Client: Which surface of the target does this minibinder cover?

Consultant: It covers a largely helical patch of the nicotinamide-nucleotide amidohydrolase PncC from Microbulbifer, along with neighbouring loops and a strand edge. The structures and binding effects we discuss are a model's plausible estimates, not measurements.

Client: Here are the sequences.

Target: MSTDAQLAEQIEERAQALGQELEKRHWKVTTAESCTGGAIAAAITAVAGASNWFDGAVVSYANRIKRNLLSVSREDLEELGAVSEEVVRQMASGVLGLMDANIAIAVSGIAGPDGGTDEKPVGTVWIALAHSEGQEPVDIDARRFQFEGDRARVQGQTVAEALGMMLELVREHPV

Starting binder: MVEVKFTEEYLELPNGKKYKVLSGDFKPIDNPFFAAEIEDEDGDKYRAYIKSYEEDGEIKLRLKNYVKQ

For the first candidate, what does L13Y do?

Consultant: Computed binding is essentially unchanged. Position 13, on the binder's second strand, makes no lasting target contact as leucine or tyrosine. The starting design stays the parent sequence, the best so far, on which each candidate is built and against which it is judged.

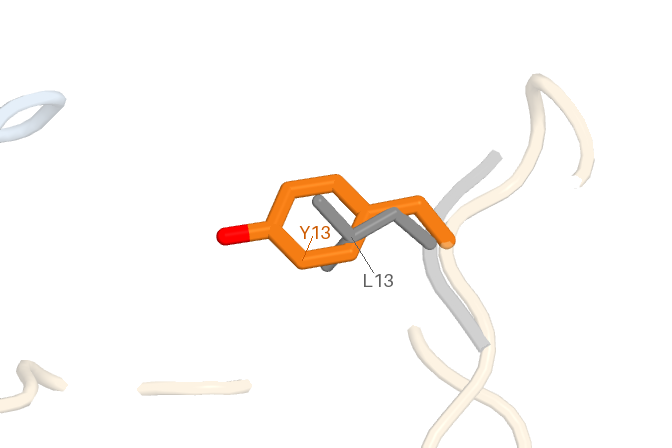
L13Y has no target residue close enough to draw; close-ups show old side chains in gray, new ones in orange and target residues in blue. These views use one predicted model apiece and draw its polar contacts as dashes; the text counts only contacts that most of the models share.

Client: What about F33A, A35Q and K64N together?

Consultant: This is expected to be a much weaker binder, with no reliable placement on the target. In the parent sequence, F33 on the fourth strand rests against target G94, G97 and L98, while A35 grazes target S71. K64, on the sixth strand, lies over target G97 and forms a salt bridge with target D100. Losing the ring and the charge could both matter, but their effects cannot be separated here.

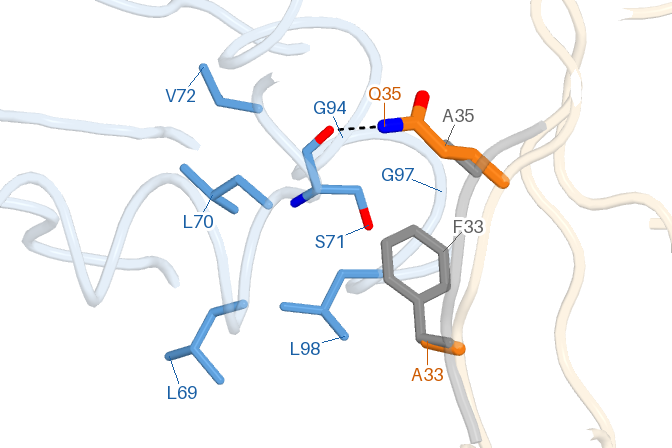
F33A and A35Q, with target S71, G94, G97 and L98.

Client: And Y49P?

Consultant: It is predicted to impair binding. Y49, on the binder's fifth strand, hydrogen-bonds to target S93 and leans against S93 and G94. Proline keeps only a contact with S93, and new contacts from binder M1 and N15 apparently do not compensate. Proline lacks the hydroxyl and the reach, and may also distort the strand.

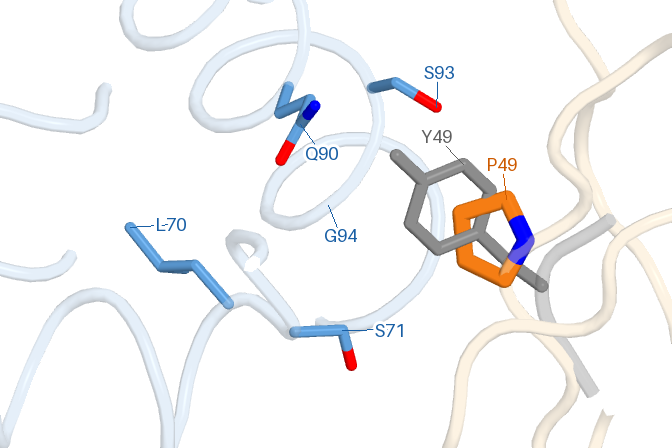
Y49P, with target Q90, S93 and G94.

Client: How does N65Y fare?

Consultant: Computed binding goes down sharply, and no dependable complex emerges. N65, on the binder's sixth strand, hydrogen-bonds to the backbone of target S93 and sits against V138. Tyrosine is probably too long for a place where a compact amide reaches the backbone.

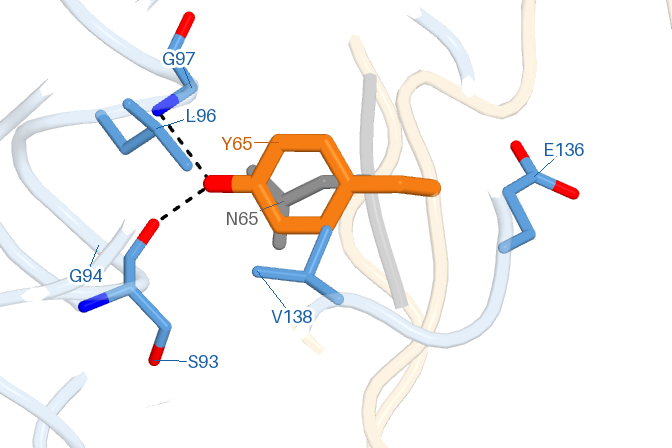
N65Y, with target S93, L96 and V138.

Client: Suppose we combine F33D, A35P and R47M.

Consultant: That is expected to hurt. R47, on the binder's fifth strand, hydrogen-bonds to the backbone of target S71 and lies along Q90, whereas methionine holds no contact. D33 gives up the ring's patch and merely brushes S71, and P35 makes no lasting contact. The binder shifts and Y49 loses its hold, though binder N15 gains target Q135. No single mutation can take the blame.

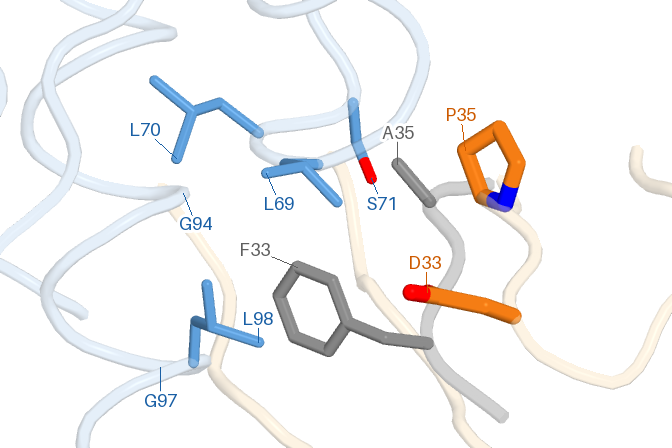
F33D and A35P, with target S71, G94, G97 and L98.

Client: What happens with N31G?

Consultant: Computed binding goes down. Neither residue at this position on the binder's fourth strand holds a target contact, so the interface offers no explanation.

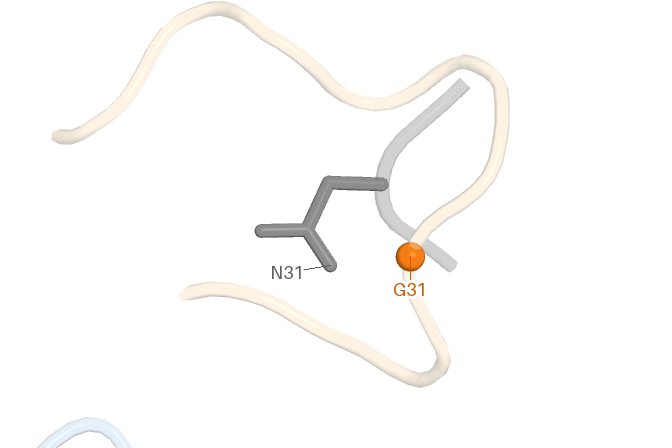
N31G, with no target residue near enough to show.

Client: How about F34S, K64R and N65H?

Consultant: The candidate is expected to be a weaker binder, even though it makes new contacts. S34 skims target S71, as F34 does. R64 keeps the lysine's contacts and adds hydrogen bonds to the backbone of target L96 and A101. H65 keeps the asparagine's contacts, adds a bond to the target S93 side chain and touches L96. Binder K51 also reaches target G97, L98 and D100.

However, binder Y46 leaves target P137, and Y49 loses its hydrogen bond to S93. Those losses may outweigh the gains.

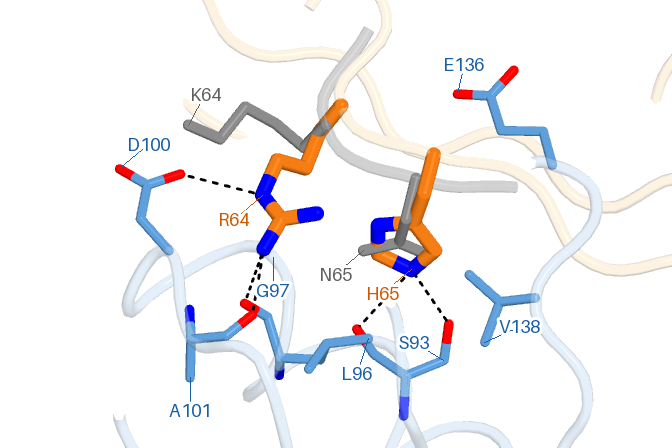
N65H and K64R, with target S93, L96, D100 and A101.

Client: And F33Y with Y46N and K64R?

Consultant: These are predicted to impair binding severely, leaving no trustworthy arrangement of the complex. Y33 adds a hydroxyl to a ring that sits close against the target helix, N46 removes the ring that covers target P137, and R64 enlarges the partner of target D100. Crowding or lost packing is plausible, but the cause is unresolved.

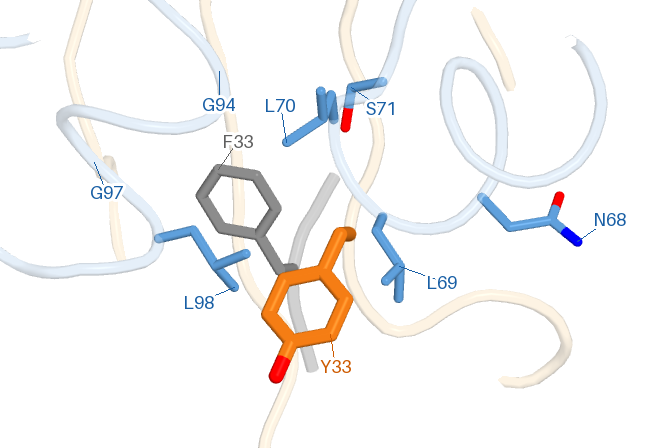
F33Y, with target L70, G94, G97 and L98.

Client: What do L13Y, F26Y and E37Y give?

Consultant: Computed binding goes up, and this becomes the parent sequence. Y37, on the binder's fourth strand, lightly touches target S73, D76 and Q90, where glutamate has no lasting contact. Removing a negative charge near D76 might help. Positions 13 and 26, the latter in a binder loop, hold no contact before or after. L13Y is neutral alone, but the gain belongs to the set.

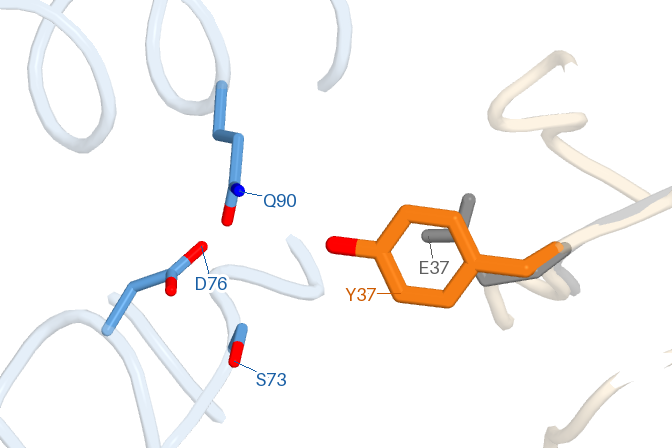
E37Y, with target S73, D76 and Q90.

Client: What about A35I, R47L and L63E?

Consultant: They are expected to hurt badly, and the binder has no convincing position on the target. Leucine cannot make R47's hydrogen bond to the backbone of target S71, and isoleucine adds bulk beside that same serine. L63, on the binder's sixth strand, has no lasting target contact, so a charge there might act through the fold. Any of these could contribute.

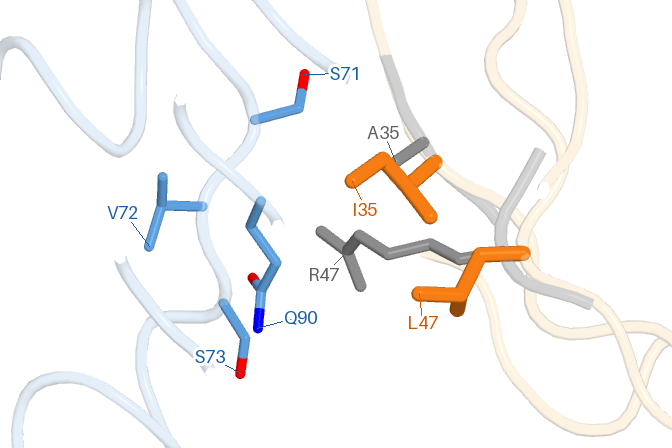
R47L and A35I, with target S71, S73 and Q90.

Client: And P32Y?

Consultant: It is predicted to improve binding, and it joins the parent sequence. Neither residue holds a target contact, so the reason is unclear. Replacing proline may let the binder's fourth strand settle better next to F33.

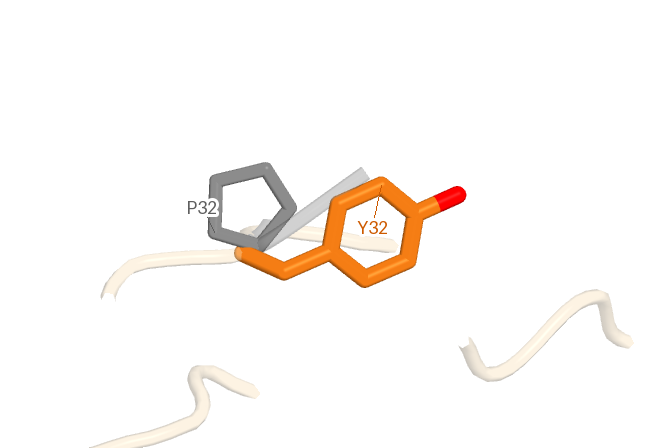
P32Y, with no target residue in drawing range.

Client: What does K64D do?

Consultant: Computed binding goes down steeply, with no credible bound structure. Lysine spans target G97 and pairs with D100, whereas aspartate is short and carries the same charge as D100. This mutation comes alone, so it shows that the position matters, probably through that charge pairing.

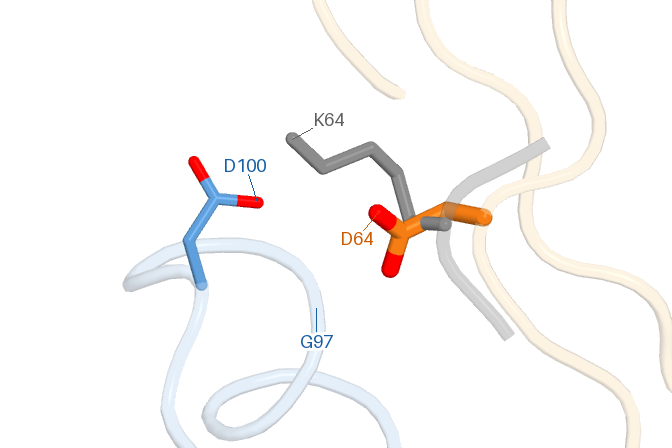
K64D, with target G97 and D100.

Client: How do F34W, A35M and Y66I fare?

Consultant: This is expected to be a far weaker binder. Y66, on the binder's sixth strand, lies against target E136 and P137 and shares a backbone hydrogen bond with V138. Isoleucine keeps that bond and P137 but loses E136. W34 drops the faint contact with target S71, while M35 presses against it. Binder D25 and K27 gain contacts around that target loop, but F33 slips off target G94. The added bulk may displace the ring, though no mutation is isolated.

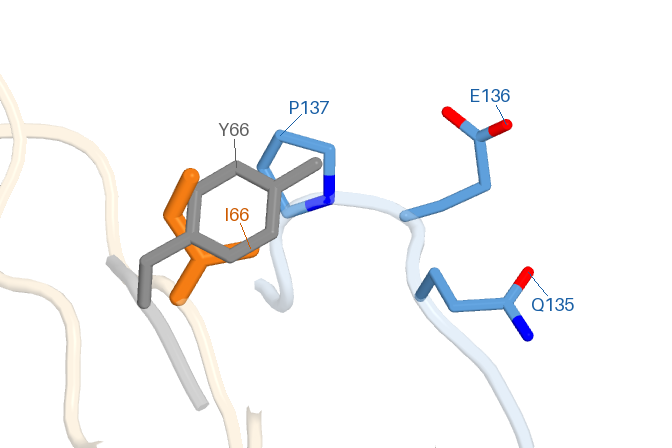
Y66I, with target Q135, E136 and P137.

Client: What about Y19F, N31G and D42N?

Consultant: They are expected to help, and all are carried into the parent sequence. Position 19 is on the binder's third strand, 31 on its fourth and 42 in a loop, and none holds a target contact before or after. Elsewhere, binder Y13 now hydrogen-bonds to target E136, and F33 adds a contact with target L70 and a backbone hydrogen bond to S71. The effect seems indirect. Since N31G alone lowers computed binding in the starting design, its companions or the changed background presumably matter.

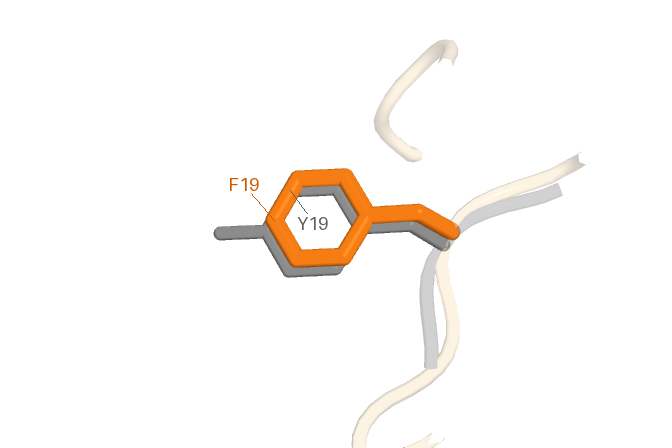
Y19F, with no target residue close enough to appear.

Client: And F33P, R47T and Q69Y?

Consultant: Computed binding goes down drastically, and the complex cannot be placed with confidence. Proline removes the ring at 33 and constrains a backbone that bonds to target S71. Threonine is probably too short to replace R47's bond to that same residue. Binder Q69, at the chain's end, only brushes target E86. Disruption around S71 is a plausible cause, though the mutations come together.

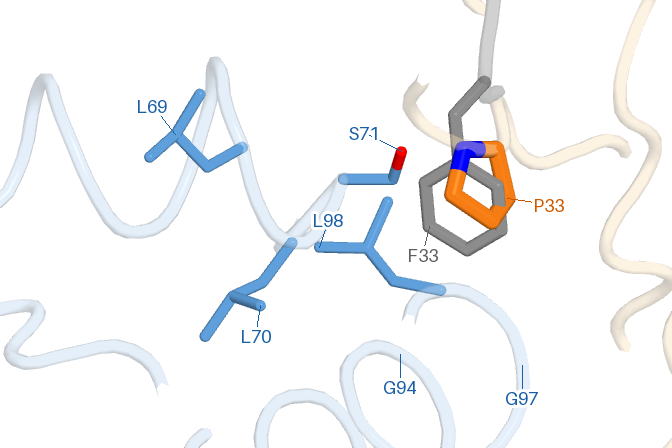
F33P, with the variant laid onto the earlier design's pose, beside target L70, S71, G94 and L98.

Client: Which design comes out best overall?

Consultant: The one carrying L13Y, Y19F, F26Y, N31G, P32Y, E37Y and D42N. It is expected to be a much stronger binder than the start, and its interface is modelled with confidence.

Best design: MVEVKFTEEYLEYPNGKKFKVLSGDYKPIDGYFFAAYIEDENGDKYRAYIKSYEEDGEIKLRLKNYVKQ

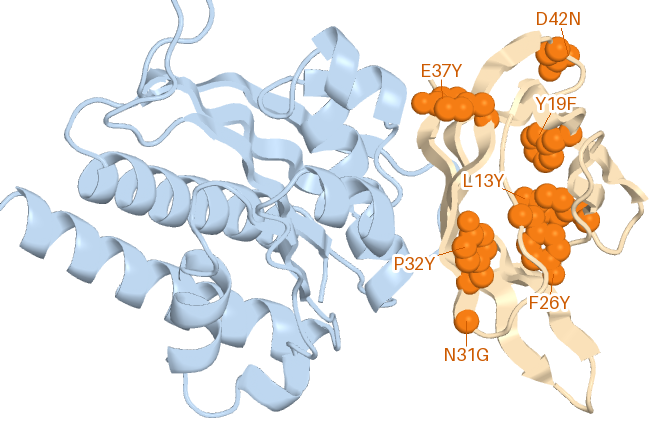
The whole final complex, with the target in pale blue, the binder in pale orange and side chains that differ from the start as orange spheres.

Client: So what does this target want from a binder?

Consultant: The predictions favor keeping the original contact residues and adjusting their surroundings. Single mutations support a positive side chain at binder position 64 for target D100, a compact hydrogen-bonding residue at 65 for the S93 backbone, and tyrosine at 49 for S93 and G94.

Phenylalanine at 33 suits the helix face that target G94 and G97 leave open, and a long hydrogen-bond donor at 47 reaches the S71 backbone, although evidence for both comes from combined mutations. Binder Y46, Y66 and V67 cover the target stretch from E136 to I140, with Y66 bonding backbone to backbone with V138 and Y13 adding a bond to E136.

The predictions argue against an acid at 64, a large ring at 65 and proline at 49, and more tentatively against replacing F33 or R47 or enlarging A35. They favor changes at the rim and away from the interface that leave the central contacts intact.